# Reviewing an antibody Fv against a Bradyrhizobium DUF3253 protein

The starting design is an antibody Fv modelled against a DUF3253 domain-containing protein from Bradyrhizobium.

Target sequence: MKNPSPGMRRALRQAQLYGHLLVRNDRLYYPGGNHPICSVQVAREMVRSGWLRSQGGEYEITPEGQFAAETELSR

Starting design: VH: QVQLVQSGAEVKKPGSSVKVSCKASGYTFSNYFISWVRQAPGQGLEYLGIIDIEFGDSNYNEKFKGRVTITADKSTSTAYMELSSLRSEDTAVYYCARGLGYYGSLSGYFDVWGQGTMVTVSS VL: DVVMTQSPLSLPVTLGQPASISCRSSQSLLRSYGDNALYWFQQRPGQSPRRLIYKASDRDSGVPDRFSGSGSGTDFTLKISRVEAEDVGVYYCMQSRRVPATFGQGTKLEIK

Predicted structure:
Amino acid sequence: MKNPSPGMRRALRQAQLYGHLLVRNDRLYYPGGNHPICSVQVAREMVRSGWLRSQGGEYEITPEGQFAAETELSR
Amino acid sequence: QVQLVQSGAEVKKPGSSVKVSCKASGYTFSNYFISWVRQAPGQGLEYLGIIDIEFGDSNYNEKFKGRVTITADKSTSTAYMELSSLRSEDTAVYYCARGLGYYGSLSGYFDVWGQGTMVTVSS
Amino acid sequence: DVVMTQSPLSLPVTLGQPASISCRSSQSLLRSYGDNALYWFQQRPGQSPRRLIYKASDRDSGVPDRFSGSGSGTDFTLKISRVEAEDVGVYYCMQSRRVPATFGQGTKLEIK
Repeated sequence: MKNPSPGMRRALRQAQLYGHLLVRNDRLYYPGGNHPICSVQVAREMVRSGWLRSQGGEYEITPEGQFAAETELSR
Repeated sequence: QVQLVQSGAEVKKPGSSVKVSCKASGYTFSNYFISWVRQAPGQGLEYLGIIDIEFGDSNYNEKFKGRVTITADKSTSTAYMELSSLRSEDTAVYYCARGLGYYGSLSGYFDVWGQGTMVTVSS
Repeated sequence: DVVMTQSPLSLPVTLGQPASISCRSSQSLLRSYGDNALYWFQQRPGQSPRRLIYKASDRDSGVPDRFSGSGSGTDFTLKISRVEAEDVGVYYCMQSRRVPATFGQGTKLEIK
């Protein structure tokens, strides 16, 4: 199990803040947002790692994803 | 020991701007978000927005979009909220509060509050 | 926006008696993992708000066990089993399920 990249941590923090992310044009967005957070390909990597779960055209953060979004606190 | 200490009271004229500071201590600043909330005299609490300190991403309540700017300076462990085009209705106590943290995510939301900054907007 | 409705808005209570505050949301606050994005805050006269409860029912460290939260979905309750003089203040519920976070109107608890 690998640690998320900085870009993945940023996306997981957005998912945590908004509760879920929406898919539009192969990109993830926070609800009501116009700036893409990450690609669906990156989101699939996070699903494979157990950090996100795909559900009904949305992505939601998992408990493992919440923990993994944890910054490198002591660095 | 975790503290958020805000700048002092301000008296402002309509049409001007105010910038309130919120200095954090007792924890790793970039591990948490900082939120801003206000309370008009005799009224309830109203959310203004939030900032991800590590990445600088801000989100604002749509009611204040275009007038509120939330920023942070990691080198001084200080967050800022600036409200422009002030009106008398903006008279309130403005609070910063520690937002989402990583350990037990929901448990870190609004767990520590600043002392509040009174902003009075009058002619 | 998610509307949070508290009742009662004013709650006079005799010392040592129980108190109960209701909070209702216009949308479900239940997350897919079974927790609720619902919080309770206490604001004593002249002070900043203090969080009491998160996840609808989880008590913060240092909060007396006479405070308890319950409920799920759209209906939530804060209970104080035996009111003490230090409990005077205004109590707010808040949701973080949807942006923007929104608060209830507040319930003023006072000793009669």

Numbering is sequential along each chain. Binder residues carry VH or VL, and unprefixed residues belong to the target.

CDR-H2 faces a basic helix, where VH Asp52, VH Glu54 and VH Asp57 form salt bridges across Arg9, Arg10 and Arg13. VH Phe33 and VH Phe55 lie against Arg13, while VH Ile50 covers Leu17. CDR-L3 meets Tyr18 and His20, and CDR-L1 reaches Arg53, Glu60 and Pro63.

All structures and binding effects here are computed and remain untested by experiment. Each step is compared with the incumbent, the best design so far.

## Step 1: VH Asn31Phe and VH Phe55Leu

Under these swaps, the interface is predicted to weaken. VH Asn31 has no stable partner, whereas VH Phe55 rests on Arg10 and Arg13. Leucine may cover those arginines less well than a flat ring, but the variant cannot be placed reliably, so the cause is uncertain.

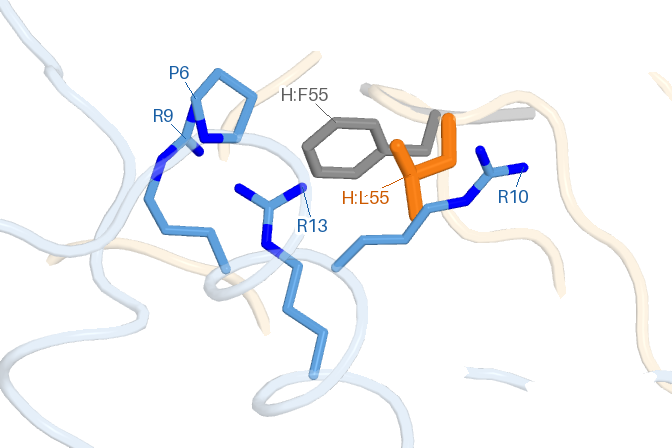
VH Phe55Leu is overlaid on the earlier pose, with the old side chain gray, the new one orange, and target Pro6, Arg9, Arg10 and Arg13 blue. The close-ups each come from a single predicted structure, whose polar contacts are dashed; the discussion ignores those that don't recur across predictions.

## Step 2: VH Ser105Gly and VL Ala101Tyr

For predicted binding, this pair is highly beneficial, and both swaps carry forward. VH Ser105 only grazes Gln16, and glycine makes no lasting contact. VL Tyr101 hydrogen-bonds to the Leu17 backbone, which alanine does not engage. Elsewhere, the VH Ser30 backbone bonds to Arg13 and VH Asn31 to Thr71. Tyrosine's reach and glycine's flexibility may both help seat the Fv, though their shares are unresolved.

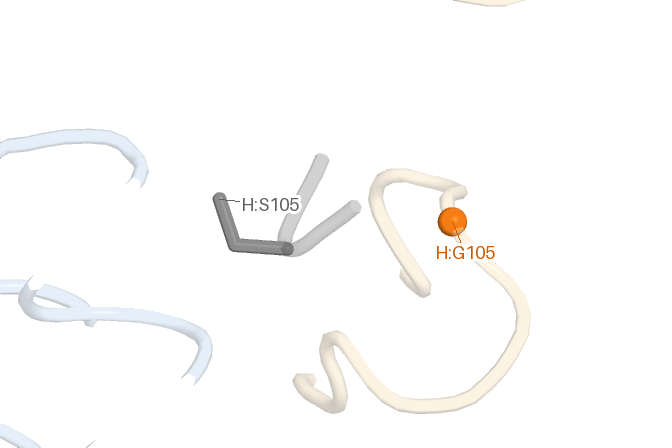
VH Ser105Gly is shown with the old binder laid onto the new pose and no target residue near enough to draw.

## Step 3: VH Asn59Met and VL Ser32Arg

Following these swaps, the modelled complex is far less stable. In the incumbent, VH Asn59 lies against Tyr18 and VL Ser32 hydrogen-bonds to Glu60. Arginine might crowd that site or repel Arg53, but no dependable pose is available to check this.

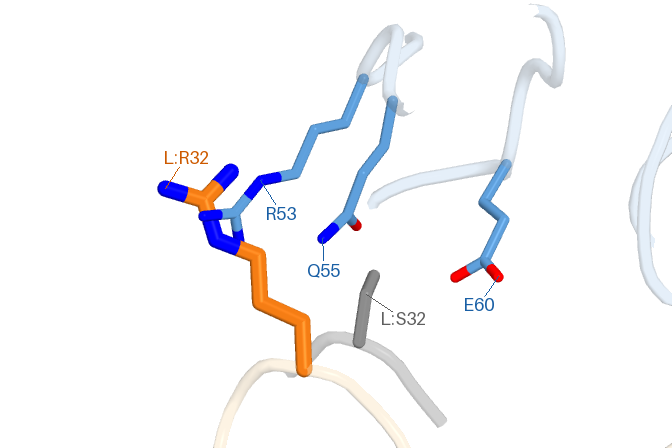
VL Ser32Arg is overlaid on the earlier pose beside target Arg53, Gln55 and Glu60.

## Step 4: VH Ser30Thr and VH Tyr32Ser

This variant shows better predicted binding and becomes the incumbent. VH Thr30 keeps the backbone hydrogen bond to Arg13. VH Ser32 adds its own, where tyrosine only brushes that arginine, and VL Arg98 gains a salt bridge to Glu58. A smaller side chain may let the CDR-H1 backbone close around Arg13, although neither swap is tested alone.

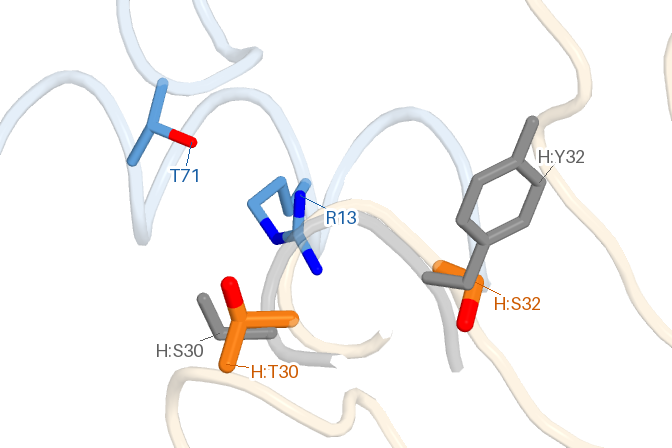
VH Ser30Thr and VH Tyr32Ser appear with target Arg13 and Thr71.

## Step 5: VH Asp57Tyr and VH Tyr102Lys

With these swaps, the interface is expected to become much weaker. VH Tyr57 still touches Gln14 but lacks aspartate's salt bridge to Arg10. VH Tyr102 spreads over Gln66, Phe67 and Glu70, whereas lysine scarcely reaches Glu70 despite its complementary charge. Losing a charge pair and an aromatic surface probably outweighs the contacts gained elsewhere.

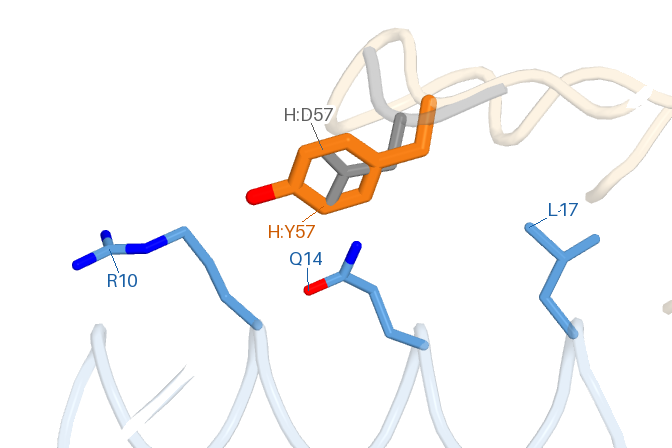
VH Asp57Tyr is shown beside target Arg10, Gln14 and Leu17.

## Step 6: VH Asp57Ser and VL Tyr101Val

For modelled binding, these swaps are very harmful. VH Ser57 only skims Arg10, Gln14 and Leu17, giving up the salt bridge. VL Val101 has neither the length nor the hydroxyl to bond with the Leu17 backbone. Either lost polar anchor could explain the drop.

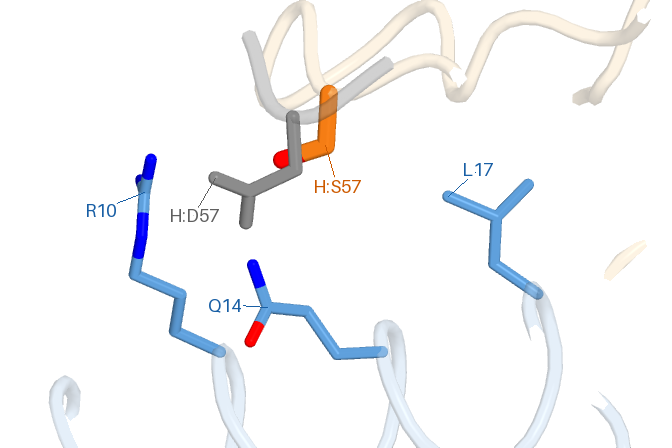
VH Asp57Ser appears with target Arg10, Gln14 and Leu17.

## Step 7: VH Thr30Ser and VH Tyr109Gln

After these swaps, the complex is predicted to be about equally stable, so the incumbent stays. VH Ser30 loses the backbone bond to Arg13, and VH Gln109 loses tyrosine's bond to the Gln16 backbone. These bonds may be dispensable, or a new one from VL Tyr33 to the Ile61 backbone may compensate.

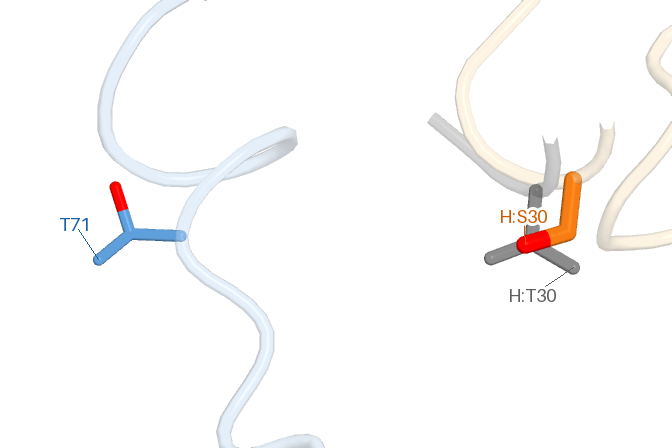
VH Thr30Ser is shown near target Thr71.

## Step 8: VH Ile50Val and VH Phe55Tyr

This variant shows far poorer computed binding. Valine still meets Leu17. VH Tyr55 stays on Arg10 and Arg13 and bonds to the Pro6 backbone, but leaves Arg9, while VH Asn31 releases Glu70 and the Thr71 backbone. The added hydroxyl may shift the ring, though the contacts do not fully explain so large a loss.

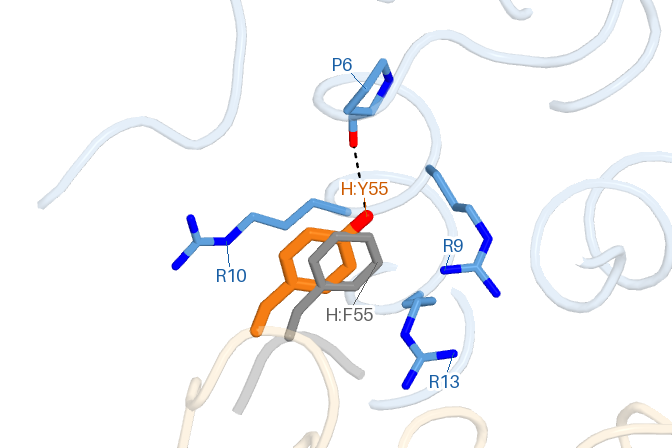
VH Phe55Tyr appears with target Pro6, Arg9, Arg10 and Arg13.

## Step 9: VH Tyr102Trp and VL Arg98Asn

Under this pair, the modelled interface becomes weaker. Tryptophan keeps none of tyrosine's packing against Gln66, Phe67 and Glu70, suggesting that the larger ring fits poorly. VL Arg98 bonds to His20 and pairs with Glu58, while the shorter, neutral asparagine merely brushes Tyr18 and His20.

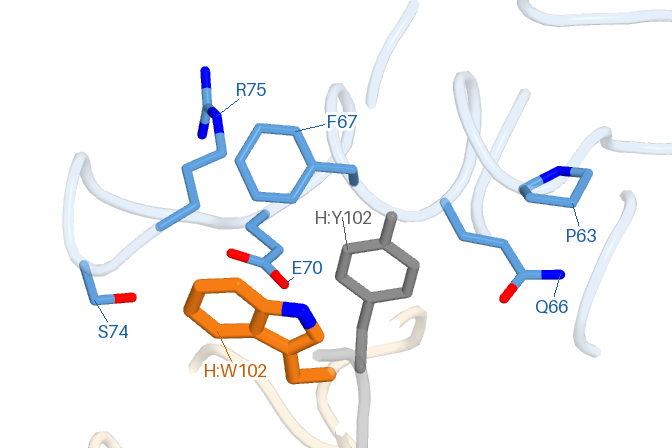
VH Tyr102Trp is shown with target residues including Gln66, Phe67 and Glu70.

## Step 10: VL Ser32Asp and VL Arg97Tyr

These swaps are predicted to harm binding. VL Asp32 puts a negative charge beside Glu60, where serine offers hydrogen bonds. VL Tyr97 gives up arginine's salt bridge to Glu60 and its bond to the Gly19 backbone. VL Arg31 takes over both partners, apparently without making up the difference.

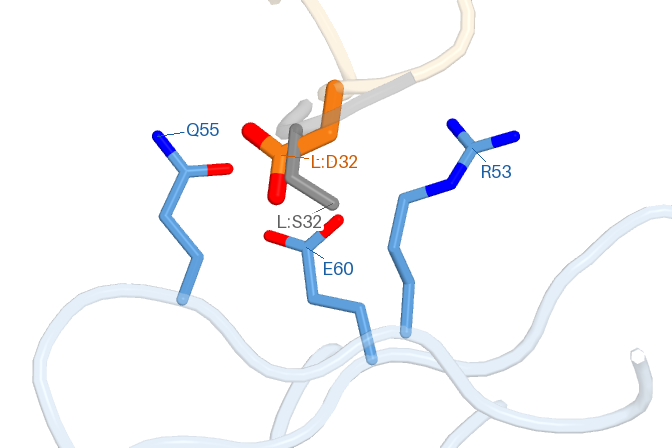
VL Ser32Asp appears beside target Arg53, Gln55 and Glu60.

## Step 11: VL Ser32Tyr and VL Tyr33Trp

Following these swaps, the computed complex is about as stable as the incumbent, which is retained. VL Tyr32 trades hydrogen bonds to Arg53 and Glu60 for packing against them. VL Trp33 keeps Pro63 and exchanges Arg53 and Thr62 for Gln66. The added surface and a salt bridge from VL Arg31 to Glu60 may offset the losses.

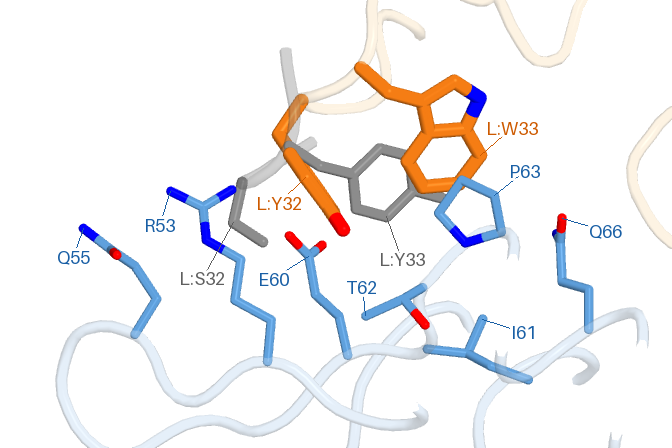
VL Ser32Tyr and VL Tyr33Trp are shown with target residues including Arg53, Glu60, Pro63 and Gln66.

## Step 12: VH Ile50Leu and VH Leu106Asp

This variant shows poorer predicted binding. VH Leu50 still contacts Leu17, and neither residue at VH 106 steadily touches the target. However, VH Thr30 and VH Ser32 lose their backbone bonds to Arg13, so the altered branching or new charge may act indirectly on loop placement.

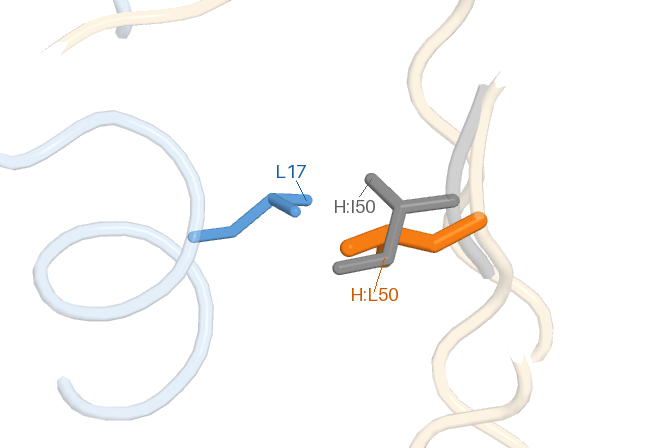
VH Ile50Leu appears next to target Leu17.

## Step 13: VH Phe55Gln and VL Arg97Asn

With this pair, the interface is expected to weaken sharply. VH Gln55 retains Arg10 but uncovers Arg9 and Arg13. VL Asn97 loses the links to Gly19 and Glu60, and the CDR-H1 backbone releases Arg13. Neutral amides seem poor substitutes for a broad ring and a long, charged side chain.

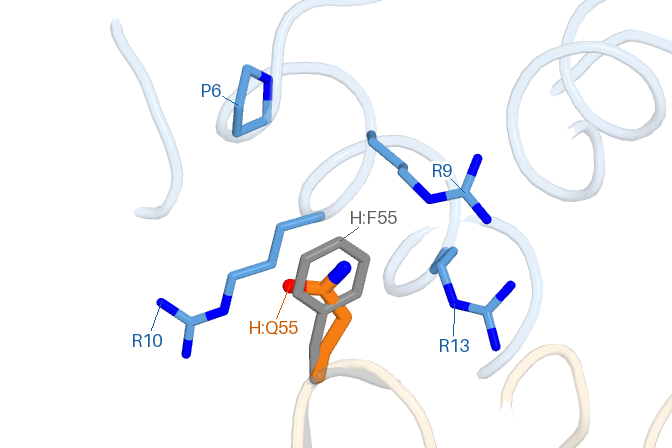
VH Phe55Gln is shown with target Pro6, Arg9, Arg10 and Arg13.

## Step 14: VH Asn59Gly and VH Tyr102Asn

For computed binding, these swaps are very damaging. VH Gly59 hardly reaches Tyr18, against which asparagine rests. VH Asn102 keeps Gln66 but leaves Phe67 and Glu70. Both side chains shrink, so reduced packing is a likely cause.

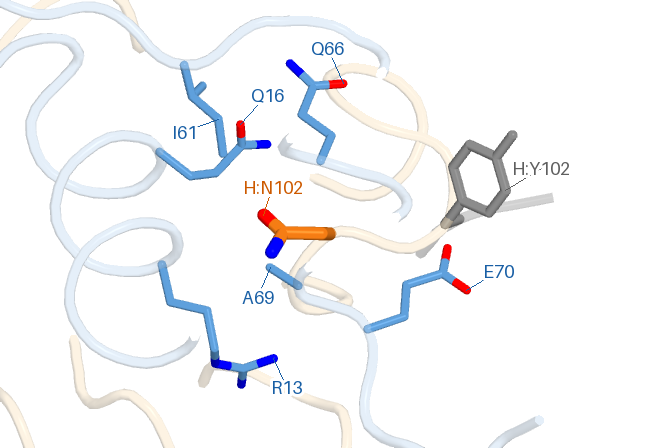
VH Tyr102Asn is shown with the old binder laid onto the new pose, near target residues including Gln16, Gln66 and Glu70.

## Step 15: VH Asp57Glu and VH Leu106Glu

After these swaps, the predicted complex is less stable. VH Glu57 keeps the charge and the Gln14 contact yet loses the Arg10 salt bridge, suggesting that length matters too. VH 106 remains clear of the target, although an indirect cost of placing an acid there is again possible.

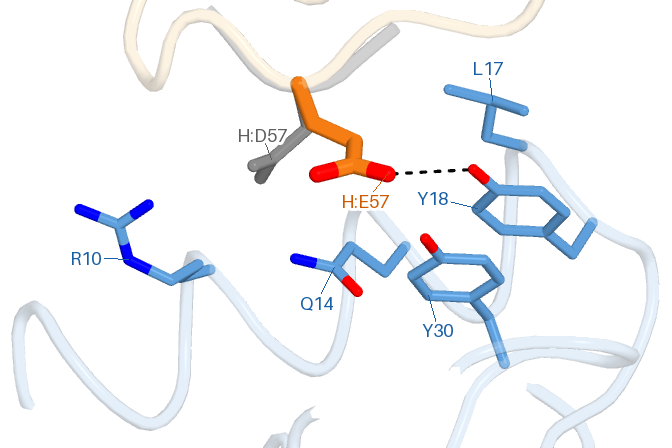
VH Asp57Glu appears with target residues including Arg10, Gln14 and Leu17.

## Step 16: VH Asp52Trp and VH Tyr109Met

This variant shows much poorer modelled binding. In the incumbent, VH Asp52 pairs with Arg13 and VH Tyr109 bonds to the Gln16 backbone. Step 7 tolerates losing the latter bond, which casts suspicion on the bulky, uncharged tryptophan. That remains an inference, since the swaps come together and the pose is uncertain.

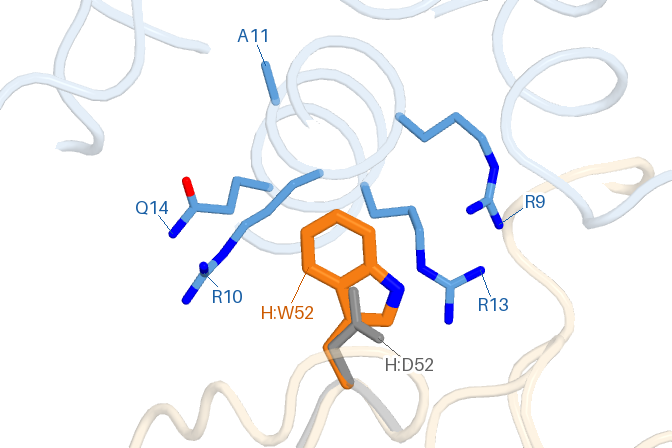
VH Asp52Trp is overlaid on the earlier pose near target residues including Arg9, Arg10 and Arg13.

## The resulting design

The best design is the step 4 variant, carrying VH Ser30Thr, VH Tyr32Ser, VH Ser105Gly and VL Ala101Tyr. It is predicted to bind far better than the start, and its interface is modelled with confidence.

Final design: VH: QVQLVQSGAEVKKPGSSVKVSCKASGYTFTNSFISWVRQAPGQGLEYLGIIDIEFGDSNYNEKFKGRVTITADKSTSTAYMELSSLRSEDTAVYYCARGLGYYGGLSGYFDVWGQGTMVTVSS VL: DVVMTQSPLSLPVTLGQPASISCRSSQSLLRSYGDNALYWFQQRPGQSPRRLIYKASDRDSGVPDRFSGSGSGTDFTLKISRVEAEDVGVYYCMQSRRVPYTFGQGTKLEIK

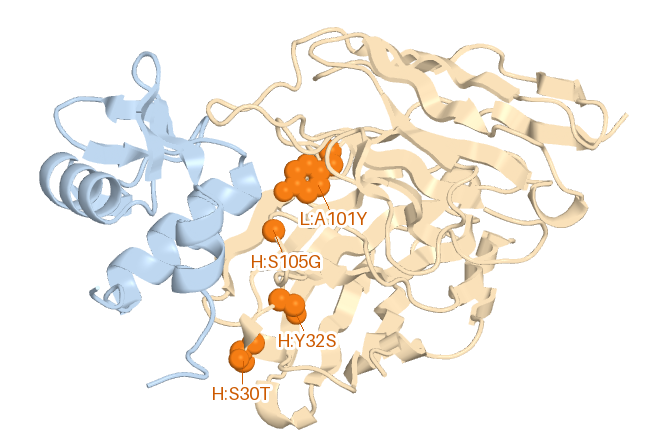
The whole final complex shows the target in pale blue, the binder in pale orange, and side chains that differ from the start as orange spheres.

## What this target wants from a binder

The predictions favor short acids at VH 52 and VH 57 for Arg13 and Arg10, with phenylalanine at VH 55 across the arginine patch. They also favor a CDR-H1 backbone that reaches Arg13, as it does with VH Thr30 and VH Ser32.

Around Leu17 and Tyr18, the preferred set is VH Ile50, VH Asn59 and VL Tyr101, the last accompanied by VH Gly105. Tyrosine at VH 102 suits Gln66, Phe67 and Glu70, while arginines at VL 97 and VL 98 complement Glu60 and Glu58. VL 32 accepts serine, or tyrosine alongside VL Trp33.

The models argue against resizing or neutralizing the acids at VH 52 and VH 57, replacing the rings at VH 55 and VH 102, and adding charge at VL 32 or an acid at VH 106. Even conservative swaps deserve caution, and because every step changes a pair of residues, each single-position preference is provisional.